Fitting a nanobody to a helical surface of charge and grease

Glutamate and arginine are costly to bury unless something replaces the water around them, while phenylalanine, leucine and tyrosine are glad to be covered. The site here mixes both kinds on neighboring helices beside an N-terminal loop, so a binder has to satisfy both at once. It belongs to a DUF1289 domain-containing protein from Gammaproteobacteria.

Target sequence: MKPNATTAMEQLIEEVRFTIPFELPVSDLCSGICNGCSKKLIDFLDIEIGDWEQRLQQGEKPGLGDIEKLAKTSRKIYRVLQKNKLV

Starting nanobody: EVQLVESGGGLVQPGGSLRLSCAASGFDFRRFSMSWVRQAPGKGLEWVSYISLRSTIINYADSVKGRFTISRDNSKNTLYLQMNSLRAEDTASYYCARTQIFLDLGEVWGQGTLVTVSS

Backbone model:
Amino acid sequence: MKPNATTAMEQLIEEVRFTIPFELPVSDLCSGICNGCSKKLIDFLDIEIGDWEQRLQQGEKPGLGDIEKLAKTSRKIYRVLQKNKLV
Amino acid sequence: EVQLVESGGGLVQPGGSLRLSCAASGFDFRRFSMSWVRQAPGKGLEWVSYISLRSTIINYADSVKGRFTISRDNSKNTLYLQMNSLRAEDTASYYCARTQIFLDLGEVWGQGTLVTVSS
């Protein structure tokens, strides 16, 4: 089964927004020996996803490479958050 | 023991209706997008319908639009396919599948349920 590229990007964005804790306050992100790395990574991903959401709303069609790049970036950030026990 | 178990298939006359169910167990159903896929006898796999994890994105193959409705009940870990106005060409084994792009956890398929549309 393969949805079209626009549907696949929308699926990825929904999955990431469901899993990554974009709404955590700074105090929760920096408890313990957190040097702000998790905050920077979450903010970066929030900007990337927001950019794609706007581009999709404007009718831009993503390529398969765009989906793969966002997925890879999201997974790397997810692993860091796992190590920091934020997810 | 990740499992998907389809049910609700059977013999139905053209123009009739069936509702398929797919019971999920062994994983957090709420975290996954789901699809229905079918295989007519002697043919390849054909994607039928897709529903996202929060039901905000729903798509259908052109061949079933307006006749089939996909839905899910996350509290019951169940995926549904309501099939109306059935035609002979809808005869197939119907499979549910879970998918995820973000964590690439692999596809899981059920055993299938046979739908036969015949006079």

All structures and binding outcomes here are computed, not measured. Numbering runs sequentially along each chain, with no antibody scheme. Every change is to the nanobody, and each round is compared with the template, the best design so far.

At the start, the nanobody's CDR1 rests on target F18, its CDR2 lies along target T7, E10, Q11 and E14, and its CDR3 reaches target E15, R75 and Y78.

What does S33V+T56N do to binding?

Prediction: it impairs binding severely. In the template, CDR1's S33 sits against target Q11 and CDR2's T56 hydrogen bonds to target E14. Valine adds branched bulk, and asparagine trades a hydroxyl for a longer amide. The variant has no reliable placement on the target, so its new contacts are unknown and either change could be responsible.

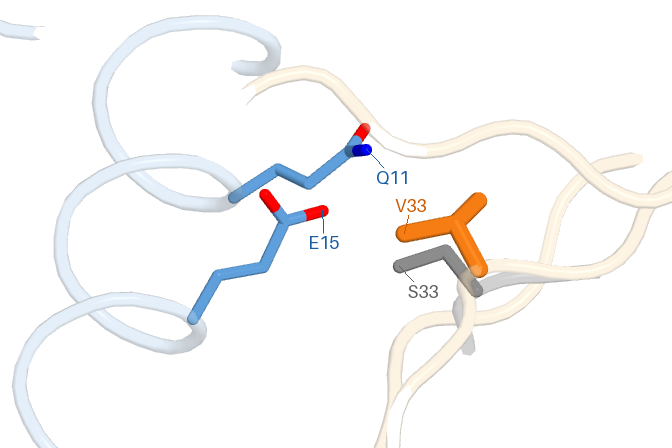
S33V near target Q11 and E15, with the old side chain in gray, the new one in orange and target residues in blue. These views use one predicted model apiece and draw its polar contacts as dashes; the text follows the consensus of the predictions, so the two can differ.

Is the Y50F+T99S variant worse at binding than the template?

Prediction: no, it's better. CDR2's F50 covers target T7 and Q11 just as the tyrosine did, so the hydroxyl seems dispensable. In CDR3, S99 still grazes target Q11 and E15 but loses threonine's faint touch on target M1. Such similar contacts don't explain the gain. Both changes enter the template.

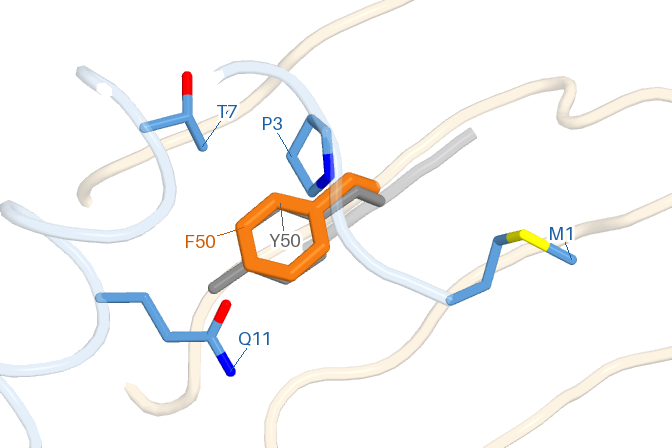
Y50F with target M1, P3, T7 and Q11.

Would R30V+L53D be a step backward?

Prediction: yes, binding worsens sharply, and no dependable pose emerges. CDR1's R30 only brushes target F18, but CDR2's L53 lies against target E14, E15 and F18. Aspartate would remove that nonpolar cover and bring a negative charge close to the glutamates. This makes L53D the likelier culprit, though R30V is not cleared.

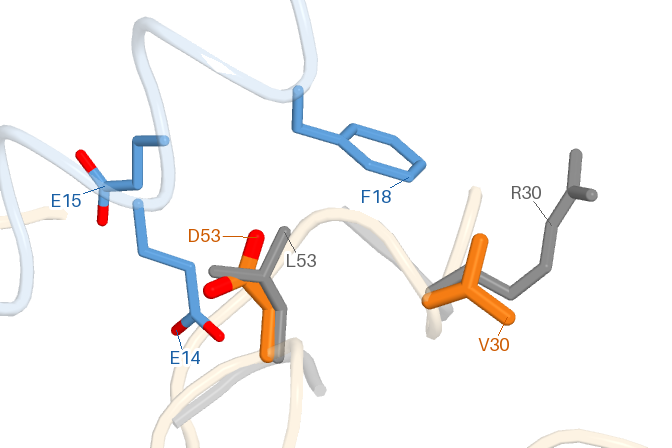
L53D and R30V laid onto the template's pose, near target E14, E15 and F18.

How does S33T+L103W affect binding?

Prediction: it weakens binding greatly, leaving the complex unresolved. In this template, S33 hydrogen bonds to target Q11, and CDR3's L103 leans on target Y78. Threonine keeps the hydroxyl but is branched like the earlier valine, which suggests that position 33 has little spare room. The much larger tryptophan could also crowd its spot.

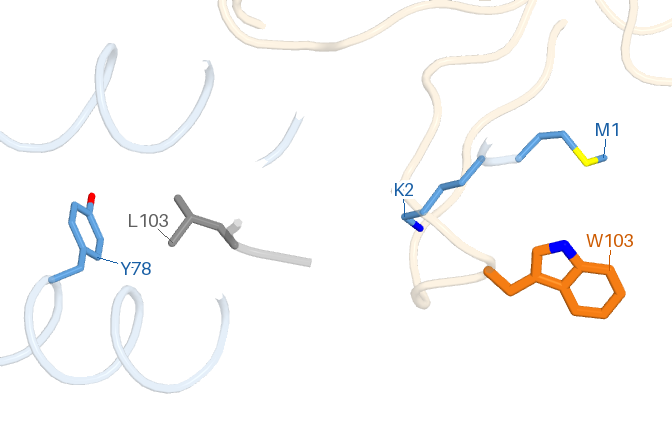
L103W laid onto the template's pose, with target M1, K2 and Y78.

Does F50H+S52Y bind worse than the template?

Prediction: yes, far worse. F50 covers target T7 and Q11, while CDR2's S52 hydrogen bonds to target E14. Histidine makes the first contact more polar, and tyrosine carries the hydroxyl at 52 much farther from the backbone, probably past its partner. With no trustworthy pose, these remain inferences.

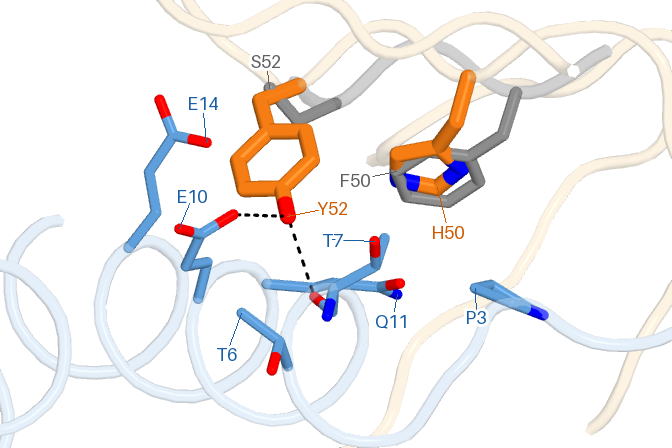
S52Y and F50H with target P3, T6, T7, E10, Q11 and E14.

Would I101N+E107Y set the binder back?

Prediction: yes, a long way, and the nanobody finds no convincing position. CDR3's I101 nestles against target A8, Q11 and L12 while making backbone hydrogen bonds with target E15 and R75. Asparagine would put a polar amide on that largely nonpolar patch. Tyrosine also replaces the CDR3 carboxylate at 107, which hydrogen bonds to the backbone of target M1.

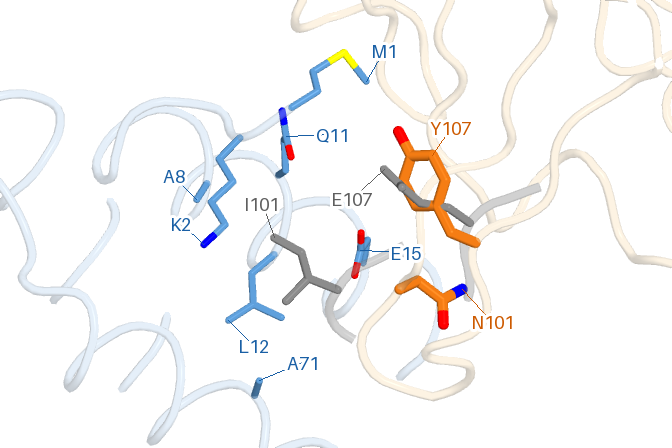
I101N and E107Y with target M1, K2, A8, Q11, L12, E15 and A71.

What happens to binding with F50V+L53R?

Prediction: it falls steeply, with no credible pose. Arginine might look like a natural partner for target E14 and E15, but the leucine it replaces also covers target F18, which a charged group may suit less well. Meanwhile, valine at 50 probably lacks the ring's reach toward target T7 and Q11.

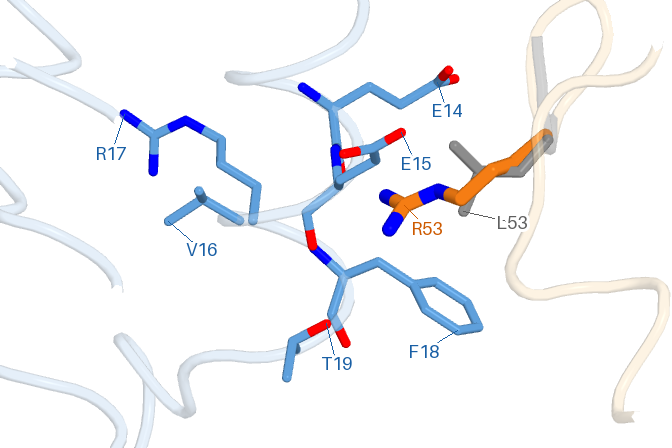
L53R laid onto the template's pose, with target E14, E15, V16, R17, F18 and T19.

Is L53Q+Q100R a poorer binder than the template?

Prediction: yes, much poorer, and its placement is uncertain. Glutamine at 53 is neutral but still puts a polar group where leucine meets target F18. CDR3's Q100 rests on target E15, and an arginine there could in principle form a salt bridge. Nothing in this variant shows that it does.

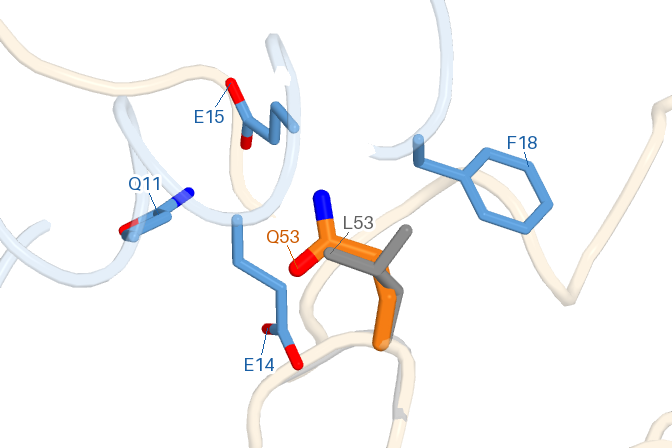
L53Q laid onto the template's pose, with target Q11, E14, E15 and F18.

Is I57H+E107S a step in the wrong direction?

Prediction: yes, binding drops heavily and no firm pose is found. CDR2's I57 lies against target E10, presumably along its carbon stem, which a flat, polar histidine may fit poorly. Serine at 107 is probably too short to keep glutamate's hydrogen bond to the backbone of target M1.

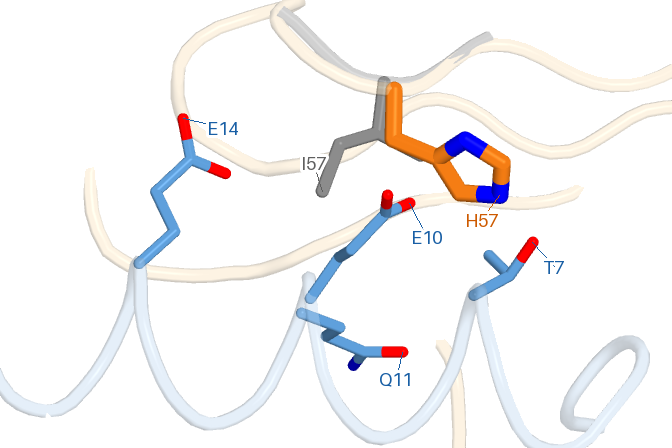
I57H laid onto the template's pose, with target T7, E10, Q11 and E14.

What does R30F+N59W do to binding?

Prediction: it enhances binding. Where R30 only skimmed target F18, F30 packs against it. CDR2's W59 gives up asparagine's hydrogen bond to target T7 and settles on target P3, while framework W47 moves its contact from target M1 to K2. Aromatic rings suit both phenylalanine and proline, so added nonpolar contact plausibly explains the gain, though the credit can't be divided. Both changes are carried forward.

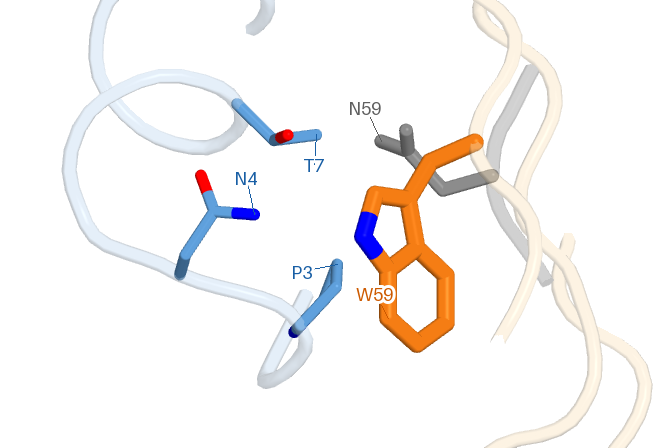
N59W with target P3, N4 and T7.

Is the L53R+I57T variant worse than the template?

Prediction: yes, by a wide margin, with no settled pose. Arginine again replaces the leucine lying over target E14, E15 and F18, and threonine shrinks the side chain against target E10. Seeing L53R fare badly with different partners strengthens the case against it without isolating it.

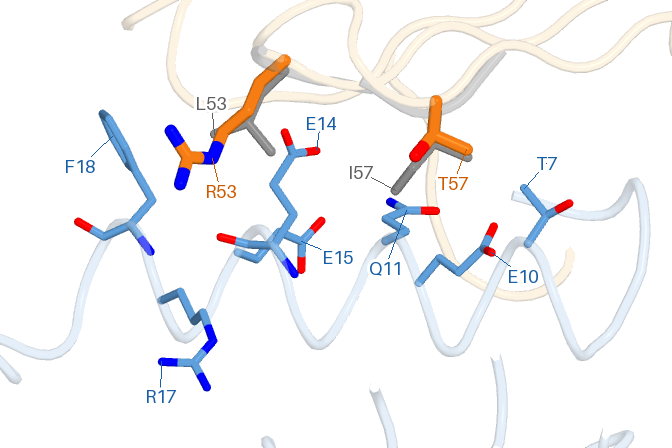
L53R and I57T laid onto the template's pose, with target T7, E10, Q11, E14, E15, R17 and F18.

Would T56K+S99A cost the binder ground?

Prediction: yes, a great deal. T56 hydrogen bonds to target E14, whereas K56 hardly reaches it despite the opposite charge, and CDR2's R54 loses its contact with that glutamate too. S99, which hydrogen bonds to target Q11 in this template, becomes an alanine that only grazes target K2, Q11 and E15. Well-placed hydroxyls seem to be worth more here than a nearby charge.

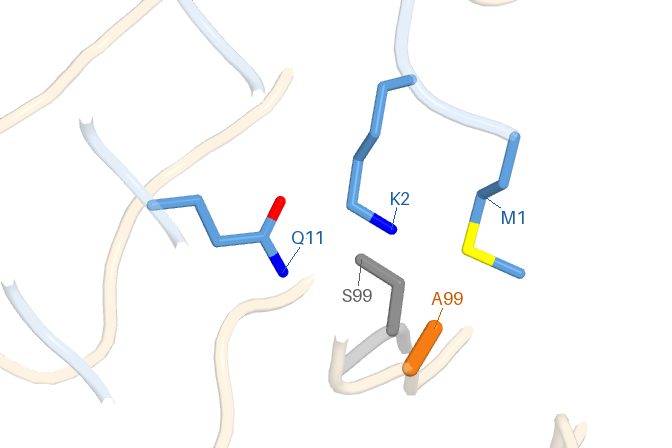
S99A with target M1, K2 and Q11.

How does L53P+R54T+F102Y+L103M change binding?

Prediction: it impairs binding severely, and the nanobody shifts on the target. CDR3's F102 lies among target E15, V16, T19, I20, S74, R75 and Y78. Y102 keeps the backbone hydrogen bonds with target E15 and R75 but packs against target A8, L12, I67 and A71 instead, and M103 leaves target Y78 for K2. P53 holds on to target E14 and F18 but not E15, while T54 hydrogen bonds to E14 and touches F18.

The nanobody's R31 gains backbone-mediated hydrogen bonds with target F18 and T19 and a salt bridge to target E23. However, its S33, W47 and F50 come away from target Q11, K2 and T7, respectively. The new contacts apparently don't repay those lost.

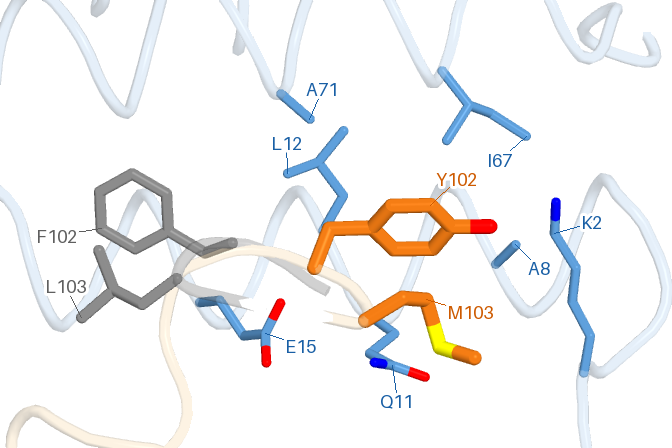
F102Y and L103M with target K2, A8, Q11, L12, E15, I67 and A71.

Does R31I+F102L+D104N+E107D bind worse than the template?

Prediction: no, it binds better. L102 keeps the backbone hydrogen bonds with target E15 and R75 and still packs against target E15, V16, T19 and S74, a smaller footprint than phenylalanine's. CDR3's N104 rests on target R75, which the aspartate only brushed, and framework W47 regains target M1. CDR1's I31 has less contact with target F18 than arginine did, and position 107 only skims target M1 both before and after. Closer packing on R75 may help, but the contacts don't single out a cause. All four changes join the template.

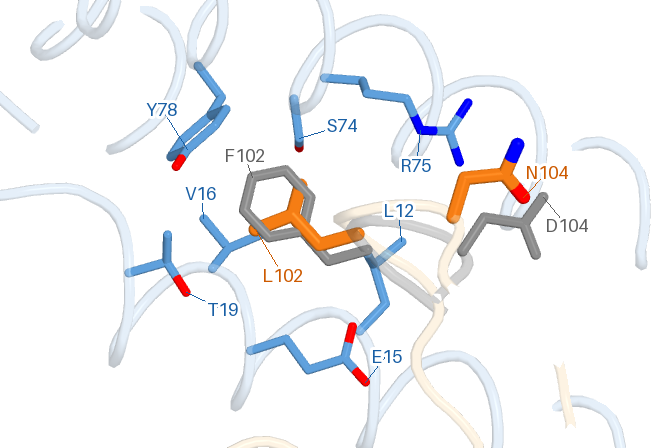
F102L and D104N with target L12, E15, V16, T19, S74, R75 and Y78.

Would R54N+S55R be a step backward?

Prediction: yes, a large one, with no reliable pose. R54 lies against target E14 and F18 and makes a backbone hydrogen bond with E14, while its CDR2 neighbor S55 is only just in contact with that glutamate. A shorter residue at 54 may lose packing, and a bulky one at 55 may disturb the loop.

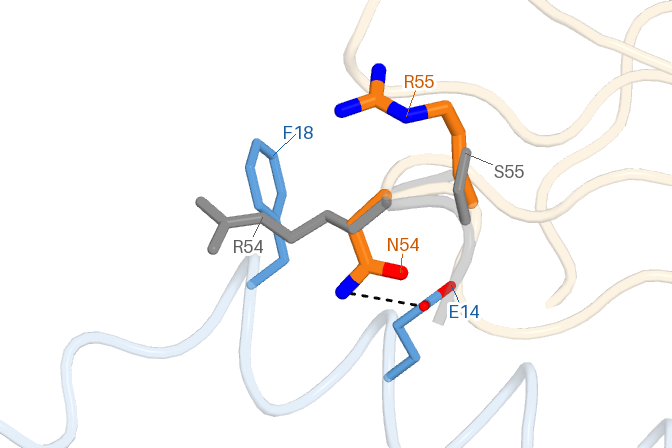
R54N and S55R with target E14 and F18.

What does S52N+T56H do to binding?

Prediction: it weakens binding drastically, and the complex is left undefined. S52 and T56 both offer hydroxyls to target E14. Asparagine and histidine can donate hydrogen bonds too, but they are larger and hold their donors in different places. As with the earlier changes at these positions, the fit appears to depend on geometry.

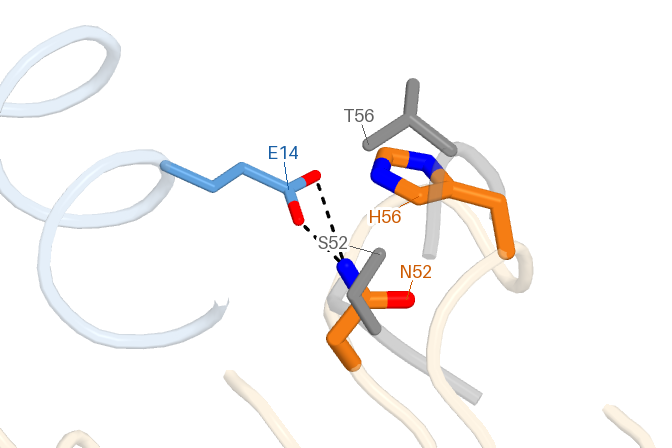
T56H and S52N with target E14.

The best design overall carries R30F+R31I+Y50F+N59W+T99S+F102L+D104N+E107D. It is predicted to bind far better than the starting nanobody, with a confidently modelled interface.

Final nanobody: EVQLVESGGGLVQPGGSLRLSCAASGFDFFIFSMSWVRQAPGKGLEWVSFISLRSTIIWYADSVKGRFTISRDNSKNTLYLQMNSLRAEDTASYYCARSQILLNLGDVWGQGTLVTVSS

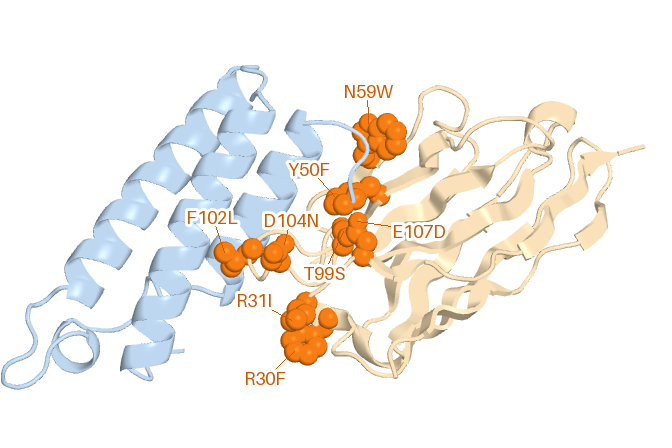
The whole final complex, with the target in pale blue, the nanobody in pale orange and side chains that differ from the start as orange spheres.

So what does this target want? Because changes always came in groups, each preference is an inference. For polar contacts, the predictions favor small hydroxyl side chains: nanobody S52 and T56 at target E14, and S33 and S99 at target Q11. For nonpolar cover, they favor F30 and L53 on target F18, F50 over target P3, T7 and Q11, W59 on target P3, and I57 along target E10, with R54 kept against target E14 and F18. In CDR3, they favor aliphatic residues at 101 to 103, spanning target A8, L12, V16, T19 and Y78, with the backbone hydrogen bonds to target E15 and R75 intact. Neutral amides at 100 and 104 lie against those same charged residues.

The predictions argue against polar or charged residues at 53 and 101, extra bulk at 33, 52 and 56, and giving up the hydrophobic ring at 50. They also offer no support for adding lysine or arginine simply because a target glutamate is close by.